# Reading a nanobody interface on ferredoxin, swap by swap

The target is ferredoxin from Prochlorococcus: MSEYNIKVELEKKTYVFLCPEDQDIISAAKANGIDLPSSCCSGVCTSCASMVIDGSVEQEDAMGLNDDLKEKGFALLCVAYPKSDLHIIIGDEVEDNLYNNQFGKYQI

The binder starts as this nanobody: QWQLVESGGGLVQAGGSLRLSCTASGFTFSTATMGWYRQTAGNEREWVAFILDDGLALYADSVKGRFTISRDNAKNTVYLQMNSLKPEDTAVYYCATTRLDRGILVFYWGQGTPVTVSS

Predicted starting complex, target first:
């Protein structure tokens, strides 16, 4: 079983922890005593939203992200699984940008 | 086939400025996330800046306030304006974009443009 180094930038702090390839990033952080932003933990809300700036993720269960958003680098960390070492940014700018894309597109 | 071509690198004195350009082809540029990275010999590649299709820009702490990423969708070009350059900014600078390959996020890189900042 592969394990990857995860580097998360959150509010000017850097967190580093190991995450197995079959474990979501929120759960792996929690197992290392790191509480990352999350709410529903089911892949439908944006509270665990992030930007992947290096590395590869798989997030088939991210119901709140279409493929275009995934391709831009967005990830919902509660259902994102690493396929390499990762460098990730969490912050209000990322969450707000994703939220506007999800909800703004559905308005008439 | 897609392509990313960097240009604008060179030798500059500390405190000086350079503007890097990256011209993209072979994919839809206007909806793509574009980024700049840098690498020194024997070290891992370091993220510098990201810009999304709507203009949201994210920067590494080491360059905030000195570097500005921008894009011109009409020219399929992303820029990195580098001001107040320091010798530690010396690196090969790479342009990058992201794609999905069978549902997995993948990064693609240009050839790089070298930047040397002398003291």
């Amino acid at each position: 079983m592969s394990e990857y180094n995860i580097k998360v930038e959150l509010e000017k702090k850097t967190y580093v922890f190991l995450c197995p390839e079959d474990q979501d990033i929120i759960s792996a952080a929690k197992a290392n005593g790191i509480d990352l932003p999350s709410s529903c933990c089911s892949g439908v809300c944006t509270s665990c939203a992030s930007m992947v700036i290096d590395g590869s993720v798989e997030q088939e269960d991210a119901m709140g992200l279409n493929d275009d958003l995934k391709e831009k680098g967005f990830a919902l960390l509660c259902v994102a699984y690493p396929k390499s070492d990762l460098h990730i940014i969490i912050g209000d700018e990322v969450e707000d940008n994703l939220y506007n894309n999800q909800f703004g597109k559905y308005q008439i | 086939q897609w392509q990313l071509v960097e240009s604008g690198g060179g030798l500059v004195q500390a405190g000086g400025s350079l503007r890097l350009s990256c011209t993209a082809s072979g994919f839809t540029f206007s909806t793509a996330t574009m980024g700049w990275y840098r690498q020194t010999a024997g070290n891992e590649r370091e993220w510098v800046a990201f810009i999304l299709d709507d203009g949201l820009a994210l920067y590494a702490d080491s360059v905030k306030g000195r570097f500005t990423i921008s894009r011109d969708n009409a020219k399929n070009t992303v820029y990195l304006q580098m001001n107040s350059l320091k010798p530690e900014d010396t690196a090969v600078y790479y342009c990058a974009t992201t794609r999905l390959d069978r549902g997995i996020l993948v990064f693609y890189w240009g050839q790089g443009t070298p930047v040397t900042v002398s003291s």

The site combines a largely hydrophobic strand surface on the target (M51, V52, I53, F74, I89) with two polar helical patches, one carrying D67, K70, E71 and K72, the other E93 and N97. The nanobody meets it mainly through its CDR2 and CDR3 loops, helped by CDR1 and the framework.

Residues are numbered sequentially along each chain. Every swap is made in the binder, and each design is compared with the parent sequence, the best one so far. All structures and outcomes here are computed, not measured in an assay.

## 1. L100→Q and F107→T

With L100→Q and F107→T, the nanobody is predicted to bind far less readily. In the parent sequence, CDR3 residue L100 rests against target D67, K70 and E71, while F107 covers the target stretch from V52 to G55. The variant has no reliable pose. Losing nonpolar surface is a plausible cause, though either swap could be responsible.

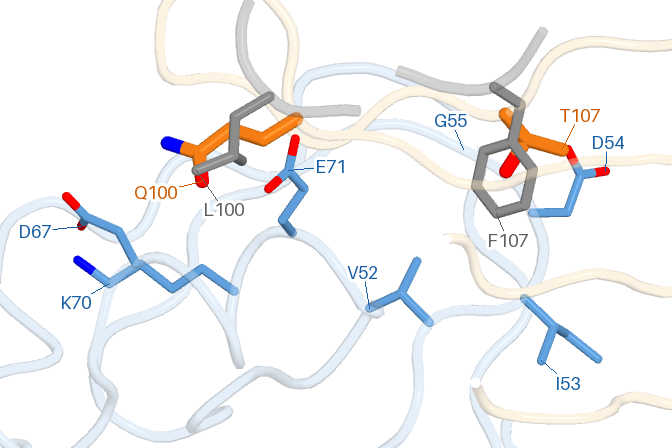
L100→Q and F107→T beside target V52 to G55, D67, K70 and E71, with old side chains gray, new ones orange and target residues blue. Here and below, any dashes link polar atoms that lie close in one sampled model; a bond that most other predictions lack is treated as absent in the text.

## 2. T31→I and L105→F

The T31→I and L105→F variant is expected to bind better. CDR1 position 31 only grazes target K72, before and after. In CDR3, phenylalanine keeps leucine's contacts with target V52, V57, E71 and G73, and its backbone still hydrogen bonds to target S56 and V57.

The differences appear elsewhere. Binder D53 gains a hydrogen bond to target Q102 and a salt bridge to target K105, and W47 reaches target H87, while L58 leaves target M51 and F107 leaves target V52. Neither swap can take the credit alone, and both enter the parent sequence.

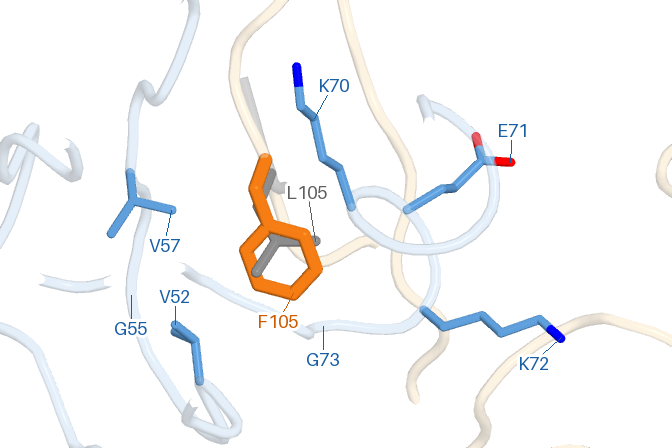
L105→F among target V52, V57, E71 and G73.

## 3. F50→G

With F50→G, predicted affinity falls steeply. The CDR2 ring lies on target M51 and I53, and without it the binder cannot be placed with confidence. Glycine probably leaves a hollow over this hydrophobic patch, and may also loosen the binder's own backbone.

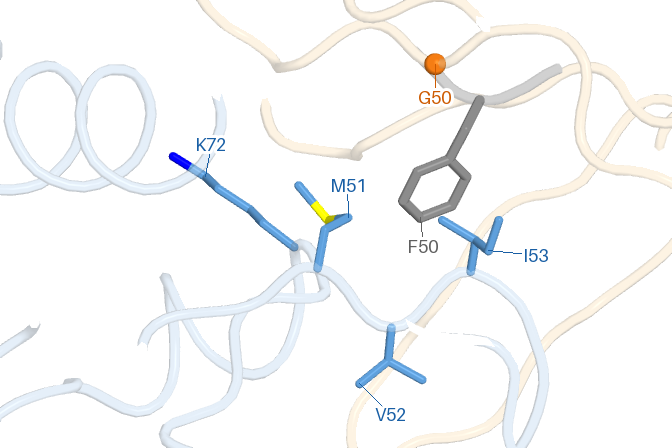
F50→G beside target M51, V52, I53 and K72.

## 4. T98→I and R99→S

According to the model, T98→I with R99→S greatly decreases binding. Both parent residues hold target E71 from CDR3: T98 hydrogen bonds to its backbone, and R99 pairs with its negative charge. Isoleucine has no hydroxyl and serine no charge, which may explain why no dependable pose emerges.

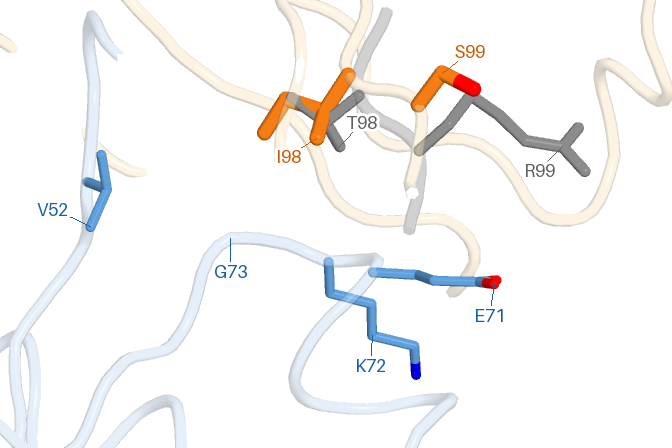
T98→I and R99→S near target V52, E71, K72 and G73.

## 5. L56→N and T98→Y

Carrying L56→N and T98→Y, the binder is modelled as engaging much less readily, with its placement uncertain. In the parent, CDR2 residue L56 leans on target E93 and N97, and asparagine offers less nonpolar surface for that job. Tyrosine keeps a hydroxyl at 98, but probably holds it too far out to reproduce the bond to target E71.

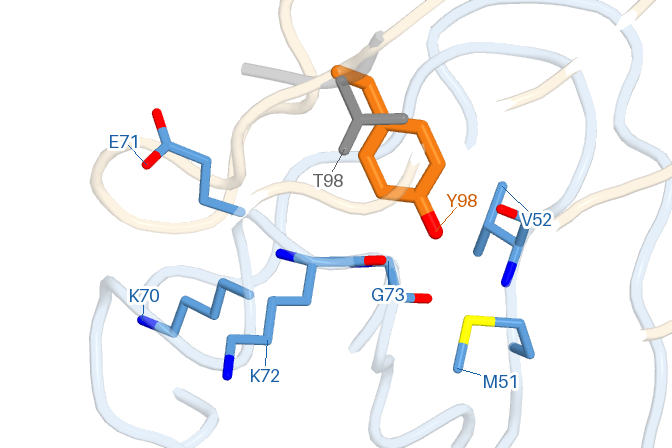
T98→Y, laid onto the parent's pose, with target M51, V52 and K70 to G73.

## 6. D54→T and R99→I

The D54→T and R99→I design binds far worse in the prediction. Binder D54, in CDR2, hydrogen bonds to target N97, N101 and Q102, while R99 forms the salt bridge with target E71. No trustworthy pose shows what replaces these contacts, but removing both charges could weaken the hold on both polar patches.

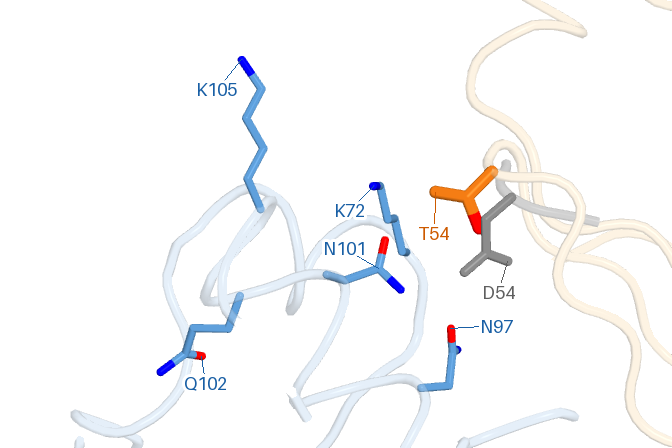
D54→T with target N97, N101 and Q102.

## 7. T98→S

For T98→S, computed affinity is severely compromised. Serine retains the hydrogen bond to the backbone of target E71. Farther away, binder D53 loses target Q102 and K105, while F107 regains target V52.

The local contacts do not explain so large a drop. Threonine's extra methyl group may help shape CDR3, so a surviving hydrogen bond is no guarantee that a swap is harmless.

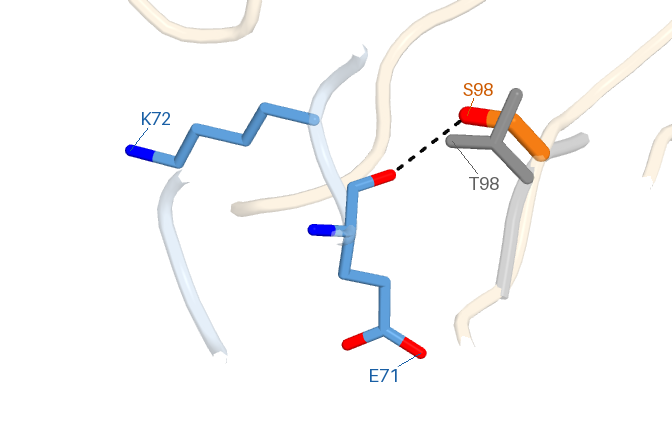
T98→S next to target E71 and K72.

## 8. D54→Y and F105→L

In the model, D54→Y with F105→L decreases binding. Tyrosine finds no stable partner, giving up aspartate's bonds to target N97, N101 and Q102. Leucine keeps the backbone bonds at 105 but stops packing against target V57. Among other shifts, binder D53 loses its bond to target Q102 and L58 returns to target M51. The lost polar network is a likely cost, and the parent sequence stays.

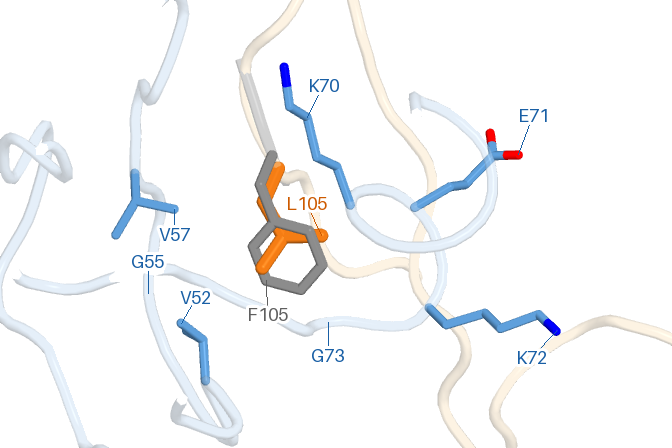
F105→L beside target V52, V57, E71 and G73.

## 9. L56→F and L58→M

After L56→F and L58→M, the nanobody is predicted to bind more readily. Both CDR2 positions keep their partners: target E93 and N97 for 56, and target I89 for 58. Binder Y37 adds packing against target I53, while W47 loses target H87 and L52 loses target M51.

A broad ring and a flexible methionine may fit the same surfaces more closely, since even polar residues offer carbon atoms to pack against. Both swaps are carried forward.

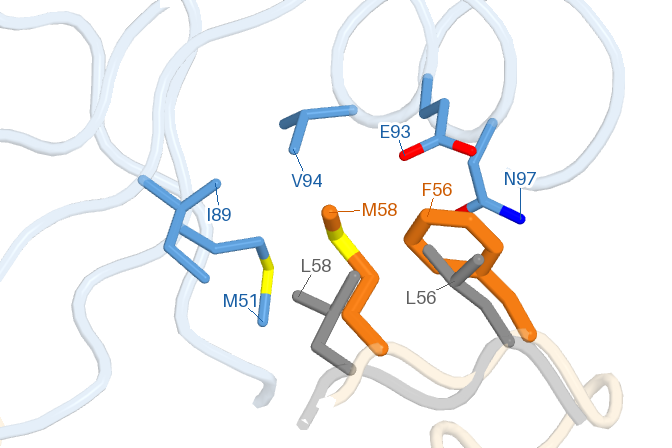
L56→F and L58→M with target M51, I89, E93, V94 and N97.

## 10. D53→N and T98→L

The D53→N and T98→L variant is expected to bind much worse, and it has no convincing pose. In the parent's CDR2, D53 forms salt bridges with target K72 and K105 and a hydrogen bond with target Q102. Asparagine keeps the shape but removes the charge, while leucine at 98 removes the hydroxyl that reaches target E71. Either loss could matter.

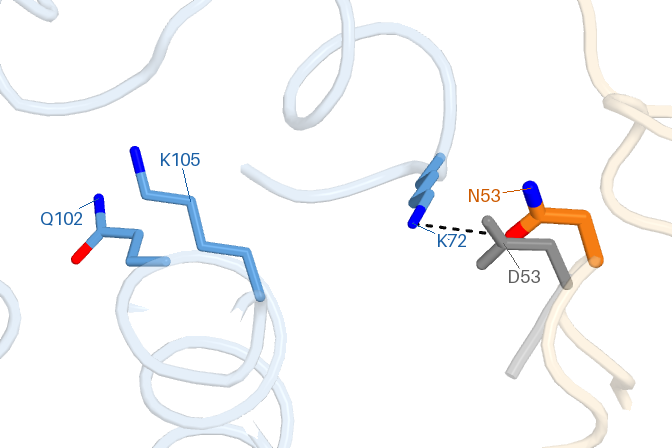
D53→N near target K72, Q102 and K105.

## 11. L52→I and F107→T

With L52→I and F107→T, modelled affinity drops sharply. CDR2 residue L52 ordinarily touches target F74, and F107 lies along target I53, D54 and G55. The new arrangement is too uncertain to read. Isoleucine's earlier branch may fit poorly, but F107→T also appears in design 1, which casts suspicion on losing the ring without proving the case.

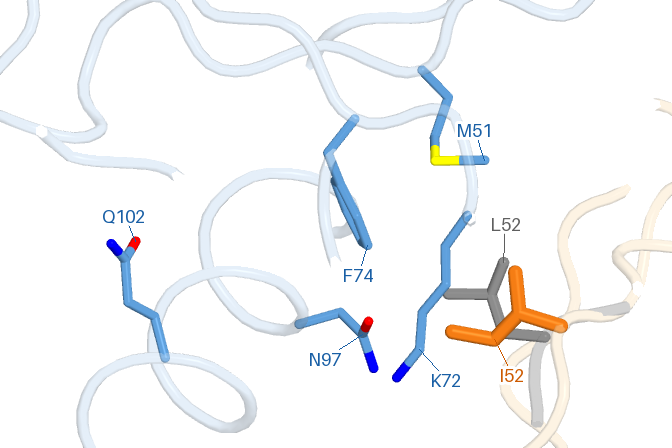
L52→I among target M51, K72, F74 and N97.

## 12. T33→Y

According to the model, T33→Y increases binding. This CDR1 threonine touches target K72 and hydrogen bonds to its backbone. Tyrosine gives up the bond, keeps the packing and extends to target M51. Binder L52 also regains target M51, while F107 slips off target G55.

Better coverage of the hydrophobic methionine seems to outweigh the lost bond. Y33 joins the parent sequence.

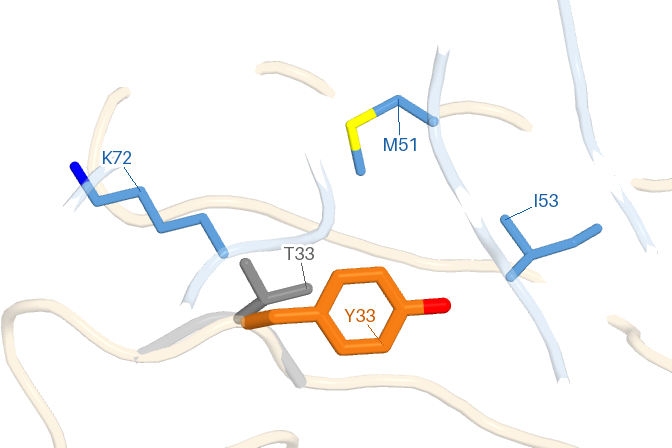
T33→Y beside target M51, I53 and K72.

## 13. F56→L and I104→R

With F56→L and I104→R, the binder is predicted to engage far less readily and cannot be reliably positioned. F56 now spans target E93, V94 and N97 in the parent, and CDR3 residue I104 sits against target K83. Leucine would cover less surface, and arginine beside that lysine could introduce repulsion.

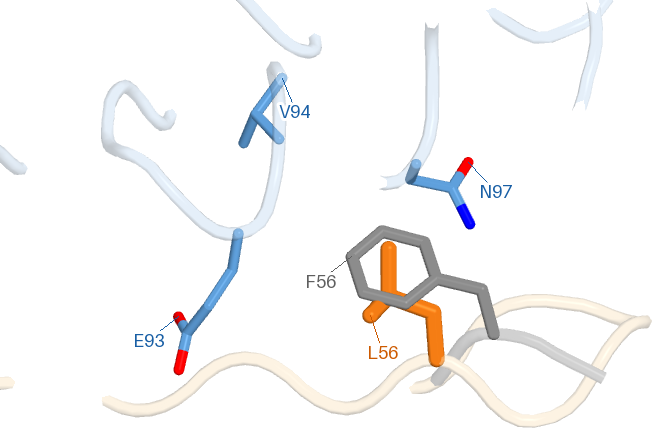
F56→L with target E93, V94 and N97.

## 14. L52→W and F105→L

The L52→W and F105→L design binds far worse in the calculation. Tryptophan keeps target M51 and F74 and also reaches target N97, while binder D54 loses its hydrogen bond to that same asparagine. Leucine preserves the contacts at 105, and F107 regains target G55. The bulky indole may be displacing a useful polar interaction.

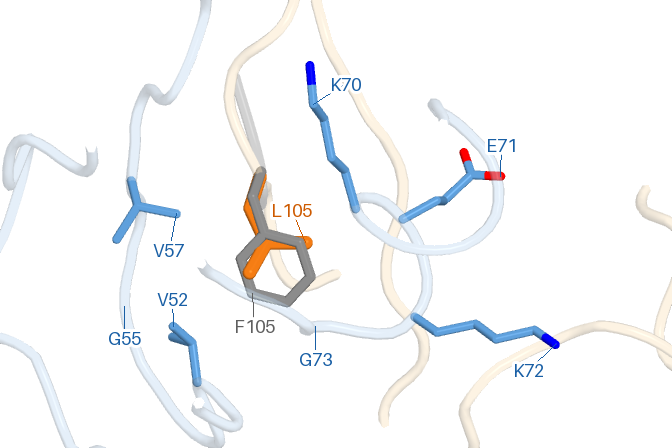
F105→L near target V52, V57, E71 and G73.

## 15. F56→K and T98→K

For F56→K and T98→K, expected affinity is greatly reduced, and no credible pose remains. Lysines might look well matched to the nearby target E93 and E71. However, the parent uses ring packing at the first and a short reach to the backbone at the second, and a long, charged chain probably imitates neither.

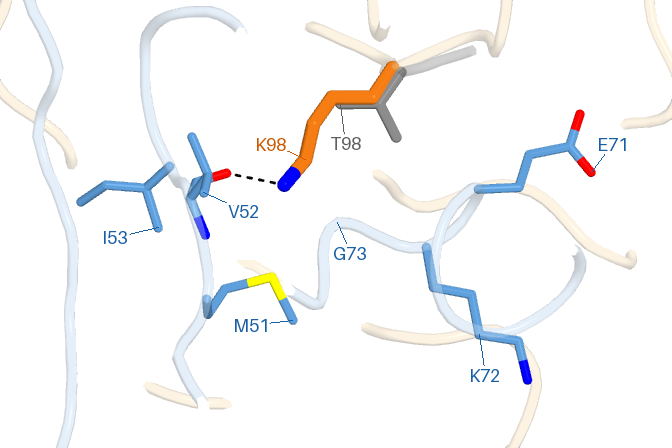
T98→K with target M51 to I53 and E71 to G73.

## 16. D54→Q and M58→Y

The model has D54→Q with M58→Y strongly decreasing binding. Glutamine, longer than aspartate and uncharged, loses the bond to target N97 and makes no lasting contact. Tyrosine keeps target I89 and adds target E93. That extra contact may fail to compensate, or may itself be a poor fit.

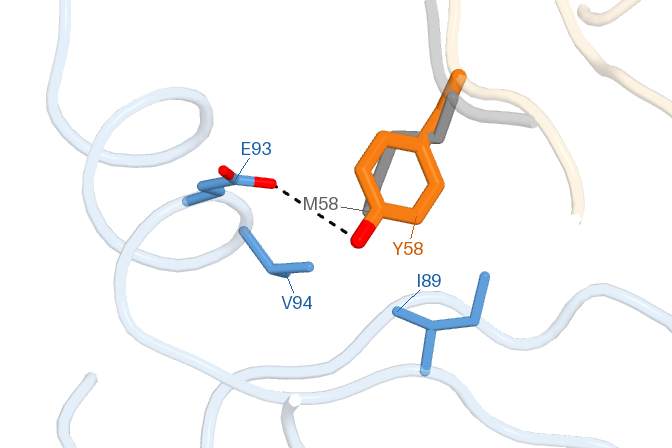
M58→Y beside target I89, E93 and V94.

## 17. F56→L and I104→L

Given F56→L and I104→L, the nanobody is predicted to bind much less readily. Leucine at 56 retains target E93 and N97 but misses target V94. Position 104 moves from target K83 to target G55 and S56, and binder R99 loses its salt bridge with target E71. Even swaps that preserve hydrophobicity can apparently disturb neighbouring interactions.

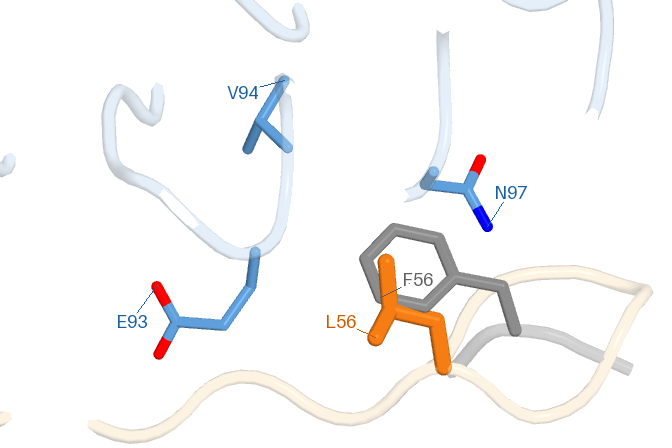
F56→L next to target E93, V94 and N97.

## 18. F105→L

The F105→L variant is expected to bind about the same, so the parent sequence is kept. Leucine makes the same packing contacts and backbone bonds, and binder F107 picks up target G55.

This single swap points to tryptophan as the likely problem in design 14. More tentatively, because the parents differ, it implicates D54→Y in design 8 and cautions against crediting phenylalanine for design 2.

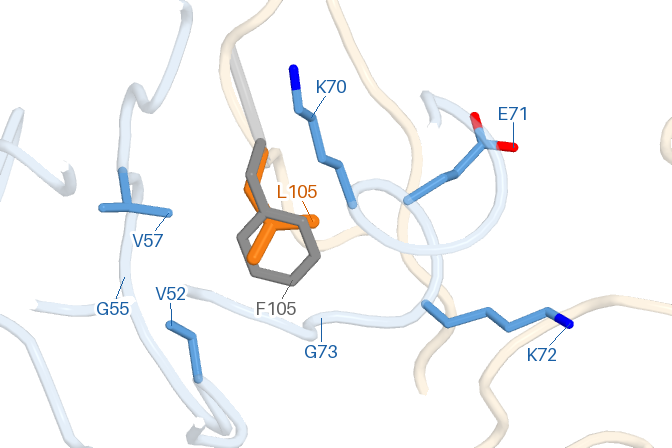
F105→L among target V52, G55, V57, E71 and G73.

## What this target wants from a binder

The best design overall is: QWQLVESGGGLVQAGGSLRLSCTASGFTFSIAYMGWYRQTAGNEREWVAFILDDGFAMYADSVKGRFTISRDNAKNTVYLQMNSLKPEDTAVYYCATTRLDRGIFVFYWGQGTPVTVSS

It carries T31→I, T33→Y, L56→F, L58→M and L105→F, and is predicted to bind far better than the starting nanobody, with a confidently modelled interface.

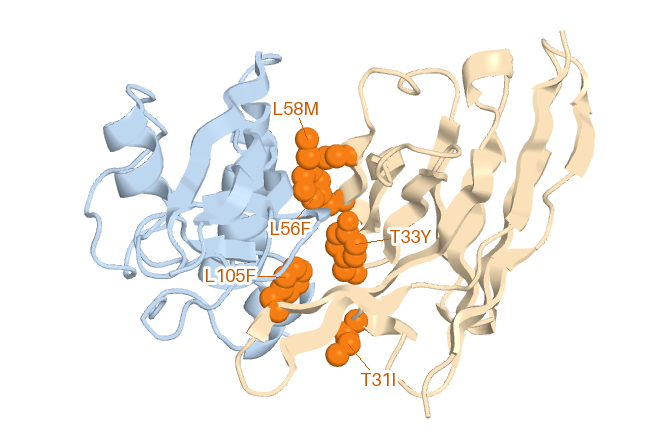
The final complex, with the target pale blue, the binder pale orange and side chains that differ from the start as orange spheres.

The predictions favor hydrophobic cover over the target's strands. Single swaps support aromatic rings at binder positions 33 and 50, both over target M51. Binder Y37, W47, L52 and F107 extend that cover, and F56 with M58 is favored as a pair across target I89, E93, V94 and N97. Position 105 accepts leucine or phenylalanine, with the same backbone bonds.

At the polar patches, the predictions favor keeping the binder's original partners: T98 and R99 for target E71, D53 for target K72, and D54 for target N97. The evidence is clearest for threonine at 98, where even serine fares badly. The charged residues change only alongside other swaps, so their roles are less certain.

The modelled results argue against glycine at 50 and the bulk of tryptophan at 52. More tentatively, they discourage polar replacements at 56, 100 and 107, longer side chains at 54, and replacing I104 beside target K83.